# Substitutions in a nanobody designed against a grass chitinase

The target was a chitinase from the grass family, Poaceae, possibly a single domain of the enzyme. The site was a largely hydrophobic helical surface flanked by loops, and the binder was a 122-residue nanobody. Every structure and outcome here came from computational prediction, and none was measured.

Target sequence: MDGASKNYYCKDNMQWPCQPGKQYYGRGPLQISWNYNYGPAGMDIGFDGLRNPEKVAQDATVSFKTTLWFWMKNFGVNPGSNDLSC

Starting nanobody: QVQLQESGGGLVQAGGSLRLSCAKSGRGFRTLVLGWFRQAPGKEREFVAAILLDIGLTNYADSVKGRFTILRDKGMNTAYLQMNSLEPEDTAVYYCAALGISRSTGRVSIFWGQGTQVTVSS

Predicted starting complex, target first:
Amino acid sequence: MDGASKNYYCKDNMQWPCQPGKQYYGRGPLQISWNYNYGPAGMDIGFDGLRNPEKVAQDATVSFKTTLWFWMKNFGVNPGSNDLSC
Amino acid sequence: QVQLQESGGGLVQAGGSLRLSCAKSGRGFRTLVLGWFRQAPGKEREFVAAILLDIGLTNYADSVKGRFTILRDKGMNTAYLQMNSLEPEDTAVYYCAALGISRSTGRVSIFWGQGTQVTVSS
């Protein structure tokens, strides 16, 4: 059994532990996924990304800020990357 | 194909103001977000401001809140960055950026302009 569950998008992580019954599947325009993205995104933006991952799809402000966070962390500083393939 | 062209940069005294413009051209994408990033010499590119075009929600880096304002044209092809109370630390190349969805494939893409220099002297 690996430390990840593909149905829950949960990987063993001491810093960003998955919460019971929560799923970290792709949400928002950039399809932010996994506990280790929801956790730090939530900390930086000001919501509990591990306990309330659903806010990324339900709250327009949270969705927008999470998109910008993911952009900056993963793609916004790389000028050669113009396509975000799923 | 989307192209972004920045203008409005230049040299300004500390405490002064500048307005940057970003003109979007091309088609085939629905643009969701327009924004501004900047890169000072020897530093990583950092987020400055962005606007969600359909509903007008804005977001700003803490270092520019209250001094910079992002605006959009009603035609949705131009974004502006009004920069007030400029400080020497605001000196950087400013890049316009767009997040768009392909109308034909649904793929999400990020588009970057070539940058415009802003220099704030003491």

Numbering runs sequentially along each chain and follows no antibody scheme. At the start, the nanobody's CDRs and framework covered target Phe64, Leu68, Trp71 and Met72 on the helical surface, along with loop residues including Pro29, Leu30 and Pro79. Each variant was built on and compared with the baseline, the best design up to that point.

## Variant 1

L32I + V108A + I110T was predicted to be beneficial and became the baseline. In CDR3, Ile110 had touched target Trp71 and Leu84 and formed a backbone hydrogen bond with Asn82. Thr110 kept only Trp71 but now hydrogen-bonded to it, as a small hydroxyl-bearing side chain can. Nearby Ala108 withdrew from target Leu84 and only grazed Leu30, while Ile32 in CDR1 stayed against target Pro29. The new hydrogen bond was a plausible contributor, though no substitution was tested alone.

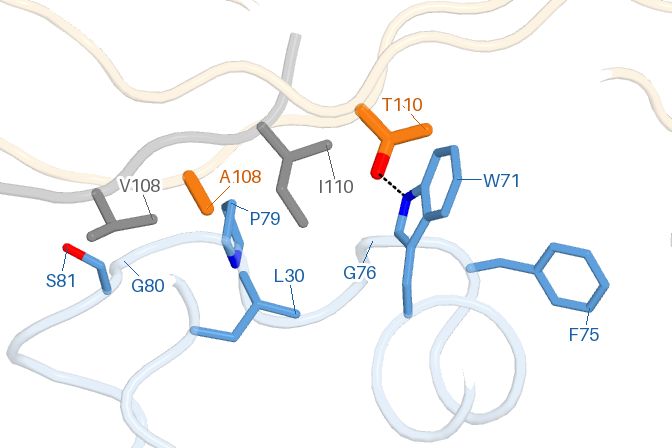
I110T and V108A near target Leu30, Trp71 and Phe75, with old side chains in gray, new ones in orange and target residues in blue. In every panel, a dashed line is a polar contact in that particular model; the description keeps to bonds found in a majority of the models.

## Variant 2

I51P + I101Y was predicted to diminish binding. Tyr101 in CDR3 lay against target Pro29, which isoleucine had only brushed, but Pro51 in CDR2 lost a marginal contact with target Phe64, and the nanobody docked differently. Proline restricts the backbone and lacks an amide hydrogen, so it may have disturbed the base of CDR2.

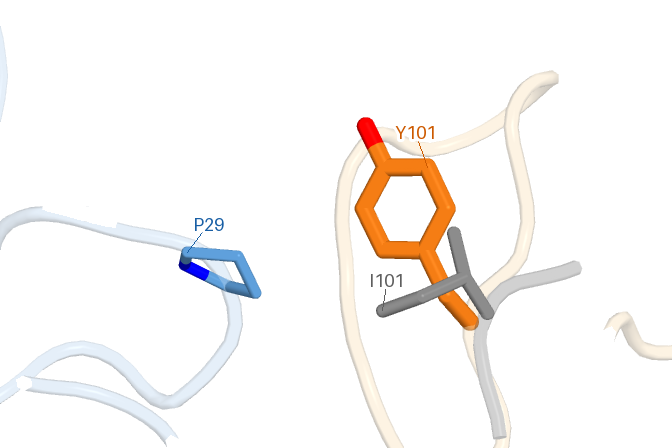
I101Y beside target Pro29, with the previous binder superposed on the new pose.

## Variant 3

A97V + A98I, at the start of CDR3, was predicted to be deleterious. Val97 still met target Trp71, and position 98 remained at its fringe. The nanobody moved, bringing its Thr110 against target Phe75 and taking its framework Phe37 off Trp71. The branched side chains may have crowded a space that suited alanine.

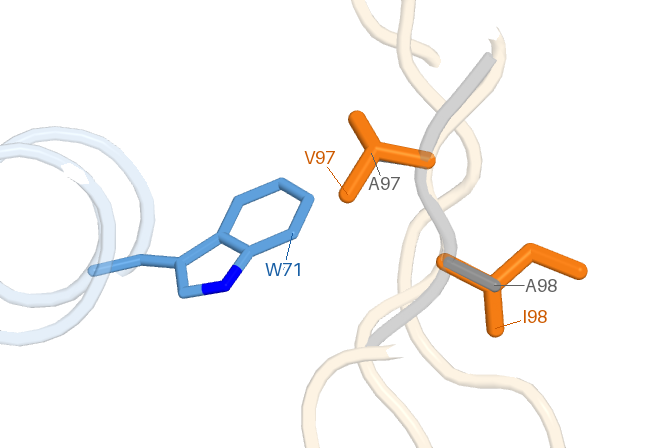
A97V and A98I near target Trp71, with the previous binder superposed on the new pose.

## Variant 4

With V33I + L34I in CDR1, binding was predicted to improve, and this became the baseline. Ile33 kept valine's contacts with target Phe64 and Trp71 and also reached Leu68, suggesting that its extra carbon filled a hydrophobic gap. Position 34 had no consistent target contact before or after, although an internal effect remained possible.

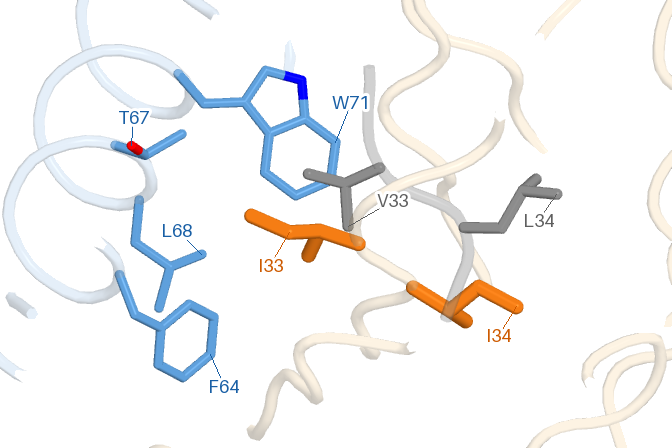
V33I and L34I with target Phe64, Thr67, Leu68 and Trp71.

## Variant 5

I33V + A98Y was predicted to be severely damaging. Returning to valine in CDR1 gave up target Leu68, while Tyr98 in CDR3, like alanine, hardly reached target Trp71. Framework Trp112 picked up target Pro79. These small changes did not explain so large a loss, and the tyrosine may have been hard to accommodate within the nanobody.

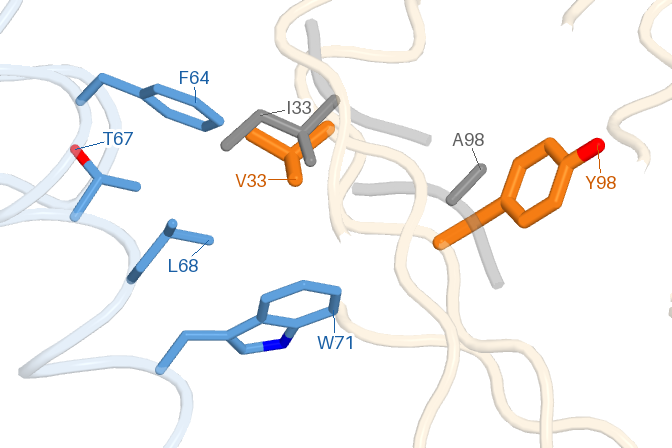
I33V and A98Y with target Phe64, Thr67, Leu68 and Trp71.

## Variant 6

L57S + L99E was predicted to diminish binding sharply, and the complex could not be modelled reliably. Leu57 in CDR2 had covered target Ala60 and Phe64, and Leu99 in CDR3 had covered Leu30 and Trp71. A small polar residue and a carboxylate were probably poor partners for these nonpolar patches.

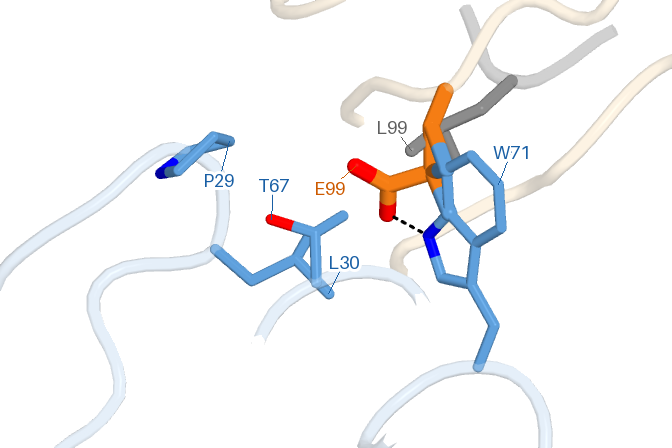
L99E with target Pro29, Leu30, Thr67 and Trp71.

## Variant 7

I51L + T58A + L99T was also predicted to be strongly deleterious, again leaving no reliable docking geometry. In CDR2, Ile51 and Thr58 had only skimmed target Phe64, whereas Leu99 had engaged both Leu30 and Trp71. The shorter, more polar Thr99 was therefore the likeliest cause, although the CDR2 substitutions could have contributed.

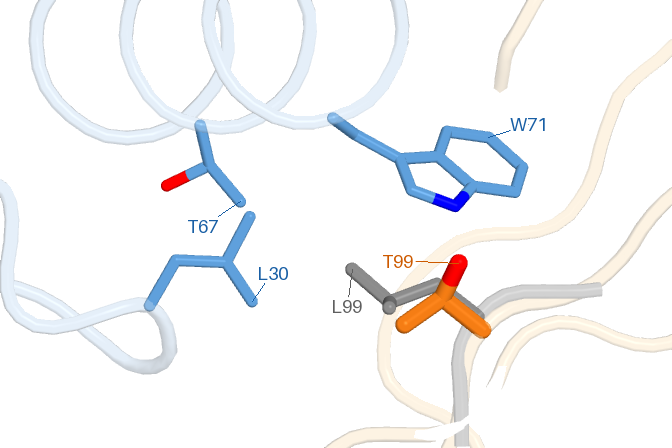
L99T near target Leu30, Thr67 and Trp71, with the variant superposed on the earlier design's pose.

## Variant 8

The CDR2 pair I51V + T58N was predicted to be damaging. Both positions stayed at the margin of target Phe64, so the contacts offered no explanation. The original residues may have helped hold CDR2 in shape.

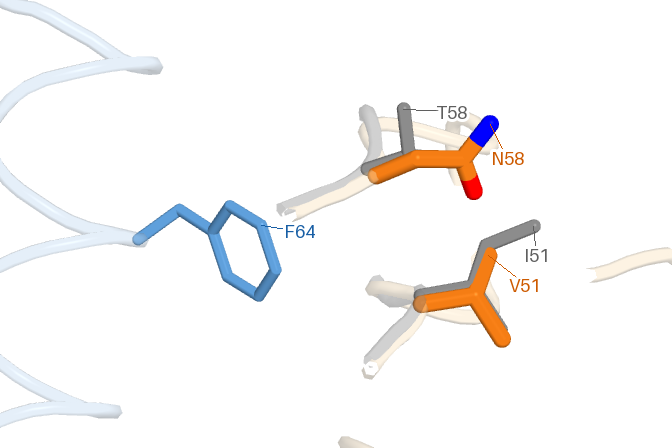
I51V and T58N near target Phe64.

## Variant 9

L52D + L53W, also in CDR2, was predicted to boost binding and was carried forward as the baseline. Asp52 lay against target Phe64 as leucine had, and position 53 made no lasting target contact with either side chain. In CDR3, Ile101 gained contact with target Pro29. Aspartate is not an obvious partner for a phenyl ring, so the benefit may have come indirectly, through loop conformation.

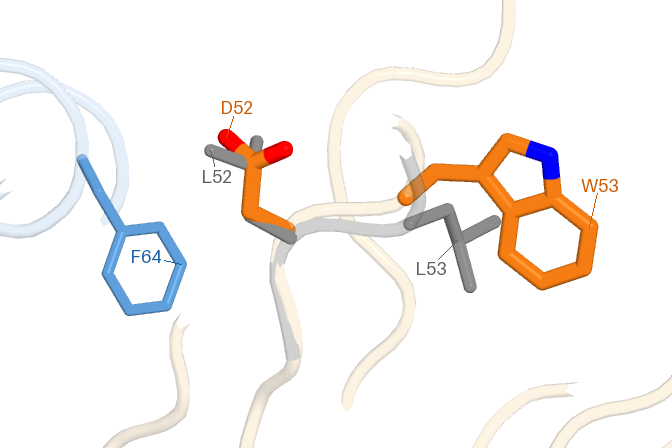
L52D and L53W near target Phe64.

## Variant 10

R30K + L99P was predicted to be deleterious. Lys30 in CDR1 lost arginine's glancing contact with target Pro29, and the nanobody's Ile101 left that residue too. Pro99 still touched target Leu30 and Trp71, but its compact ring may have filled the space less well than leucine or constrained CDR3.

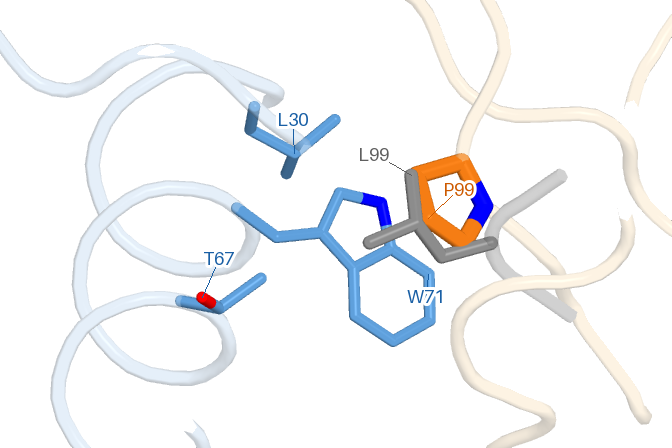
L99P with target Leu30, Thr67 and Trp71.

## Variant 11

I101L + A108D in CDR3 was predicted to be neutral, so the baseline stood. Leu101 preserved the contact with target Pro29. Ala108 had by now settled against target Phe75, whereas Asp108 met Leu30. Framework Phe37 and Trp112 took up Phe75, with Trp112 leaving target Val77. The tolerated charge suggested that position 108 was partly exposed to solvent.

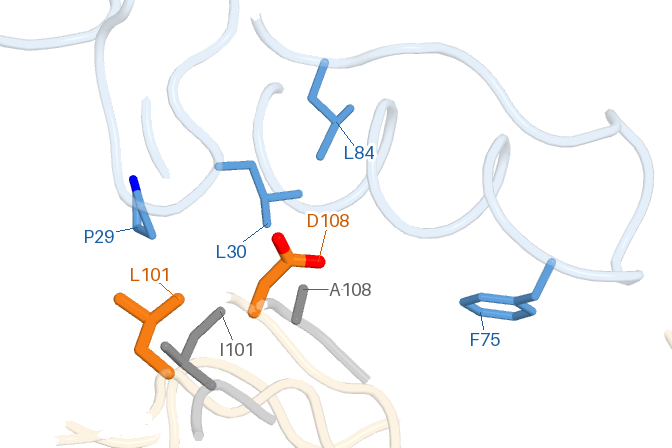
A108D and I101L with target Pro29, Leu30, Phe75 and Leu84.

## Variant 12

For A108L + T110I in CDR3, the prediction was a steep loss of binding. Leu108 added contact with target Leu30 and a backbone hydrogen bond with Leu84. Ile110 reached target Phe75 and regained the backbone bond with Asn82, and the nanobody's Ser109 bonded to target Asp83.

However, the hydrogen bond to Trp71 disappeared, binder Phe47 left target Met72, and binder Ile101 left Pro29. Gains along the target's C-terminal tail apparently did not offset these losses. Read with variant 1, this favored the small Ala108 and polar Thr110 as a pair.

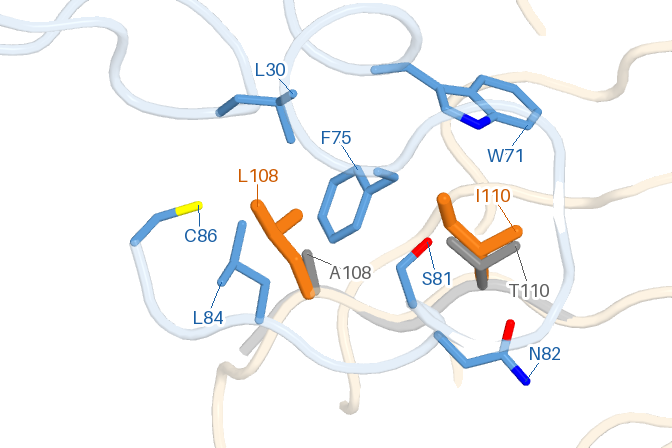
A108L and T110I near target Leu30, Trp71, Phe75, Asn82 and Leu84, with the previous binder superposed on the new pose.

## Variant 13

R30F + G35I + I55R was predicted to diminish binding. In CDR1, Phe30 lost the faint contact with target Pro29, while Ile35 pressed against Trp71 and Met72 where glycine had scarcely reached. Arg55 in CDR2 made fuller contact with target Ala60. Meanwhile, the nanobody's Phe37 and Ala97 both lost Trp71, suggesting that Ile35 intruded on space the tryptophan needed.

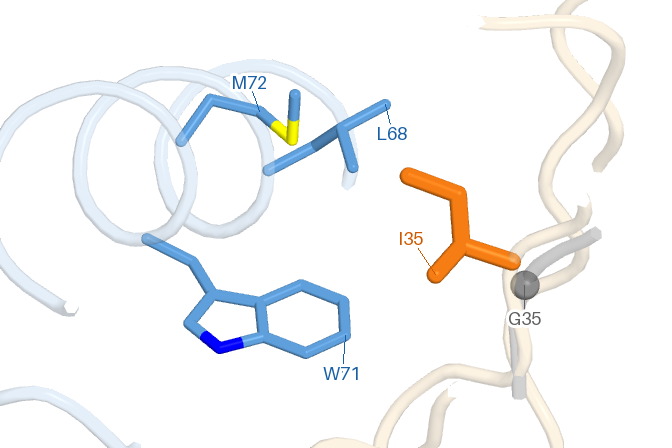
G35I with target Leu68, Trp71 and Met72.

## Variant 14

I51L + N59W + L99S was predicted to be highly damaging. In CDR2, Leu51 lost its light touch on target Phe64, and Trp59 kept only Leu68, where asparagine had met both. Ser99 in CDR3 retained target Leu30 and Trp71 and even hydrogen-bonded to the latter. The nanobody nevertheless shifted, taking its Ile33 off Phe64, Ala50 off Leu68 and Ile101 off Pro29. New contacts, including a bond from framework Arg45 to the target Phe75 backbone, apparently could not replace that hydrophobic fit.

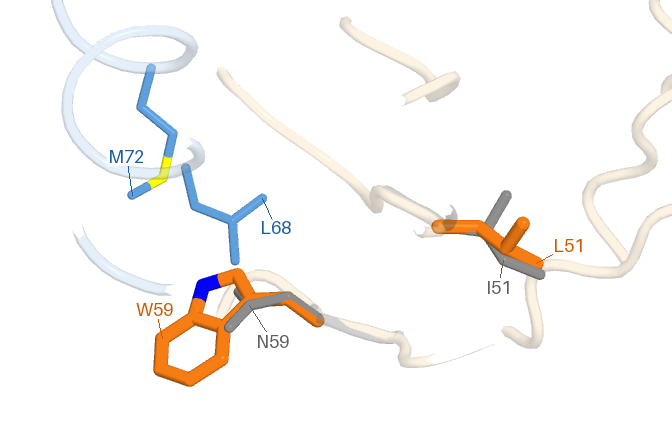
N59W and I51L near target Leu68 and Met72, with the previous binder superposed on the new pose.

## Variant 15

A large drop in binding was predicted for I32K + L99R. Lys32 in CDR1 kept target Pro29 and added Leu30, while Arg99 in CDR3 retained Leu30 and Trp71. The nanobody moved, and its Ile33 lost target Leu68, Phe37 lost Val77, and Ile101 slid from Pro29 to Leu30. Both new side chains offered aliphatic stems, but placing their positive charges on this nonpolar patch was probably costly.

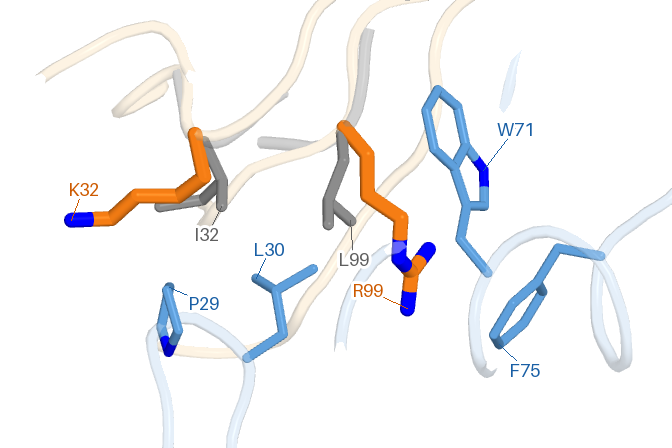
L99R and I32K near target Pro29, Leu30, Trp71 and Phe75, with the previous binder superposed on the new pose.

## Variant 16

I33L + A108M was predicted to be deleterious. Leu33 in CDR1 met the same target residues as the baseline's isoleucine: Phe64, Thr67, Leu68 and Trp71. Met108 in CDR3 added target Leu30 to Phe75, but binder Phe37 lost Met72 and Ile101 lost Pro29. Either the altered branching at 33 or the bulk at 108 could have loosened the fit.

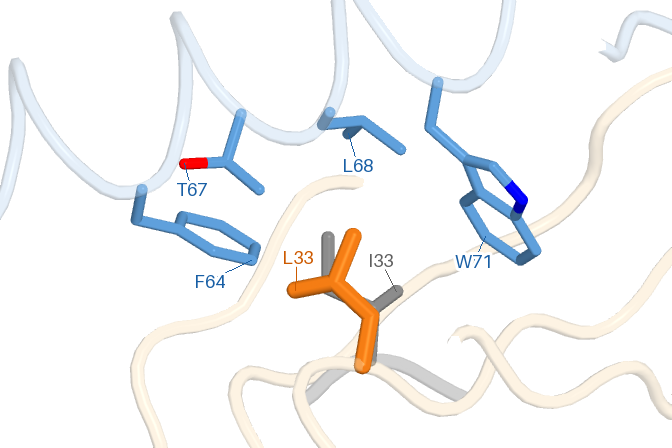
I33L with target Phe64, Thr67, Leu68 and Trp71.

## Variant 17

I33F + I51M + A108W was predicted to diminish binding. Phe33 in CDR1 kept isoleucine's partners, and Met51 in CDR2 remained peripheral to target Phe64. Trp108 in CDR3 exchanged target Phe75 for Leu30, Trp71, Asn74 and Pro79. The nanobody shifted, with framework Phe37 and Trp112 moving from target Val77 to Phe75. The larger rings may have displaced an interface that already fitted closely.

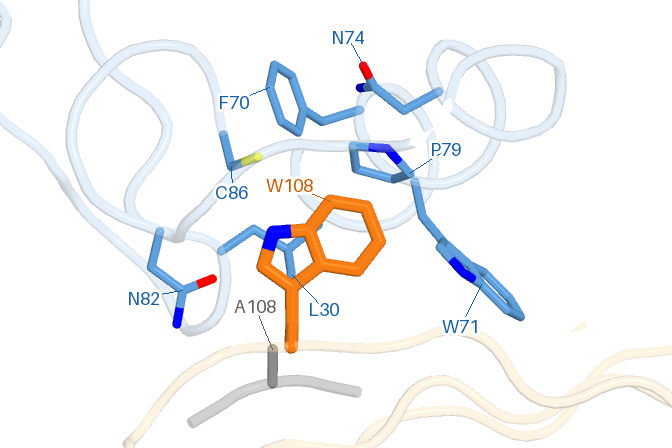
A108W with target Leu30, Phe70, Trp71, Asn74 and Pro79.

## The final design

Variant 9 was the best overall, carrying L32I + V33I + L34I + L52D + L53W + V108A + I110T. It was predicted to bind far better than the starting nanobody, and its interface was modelled with confidence.

Final sequence: QVQLQESGGGLVQAGGSLRLSCAKSGRGFRTIIIGWFRQAPGKEREFVAAIDWDIGLTNYADSVKGRFTILRDKGMNTAYLQMNSLEPEDTAVYYCAALGISRSTGRASTFWGQGTQVTVSS

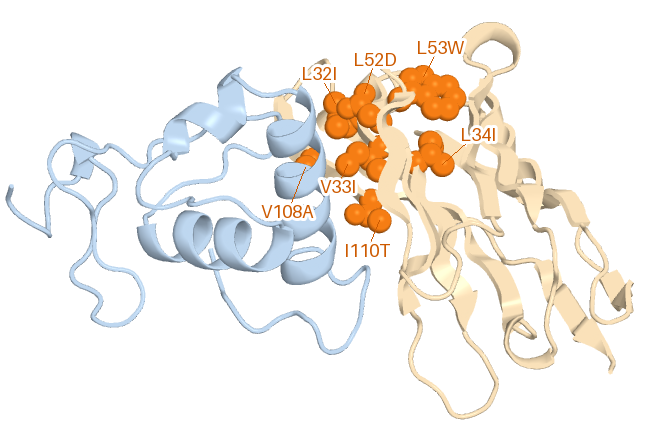
The final complex, with the target in pale blue, the binder in pale orange and side chains that differ from the start as orange spheres.

## What the predictions favored

The predictions favored a close hydrophobic fit around target Trp71, supplied by binder Ile33, Phe37, Ala97 and Leu99, with a hydrogen bond from Thr110. Isoleucine suited position 33, spanning the helical surface. Every variant replacing Leu99 fared worse, although each carried other substitutions.

Along the helix, binder Phe47, Ala50, Asp52, Leu57 and Asn59 covered the stretch from target Ala60 to Met72. In the flanking loops, binder Ile32 and Ile101 met target Pro29, while Phe37 and Trp112 met Val77, whose backbone hydrogen-bonded to binder Arg45. Position 108 did best with alanine and tolerated aspartate.

With the caveat that substitutions always came in groups, the predictions argued against enlarging binder positions 35, 97 and 98, placing large hydrophobic residues at 108, putting charged or polar residues at 99, or replacing Ile51. Added contacts at the edges generally did not compensate for disturbing the fit against the target helix.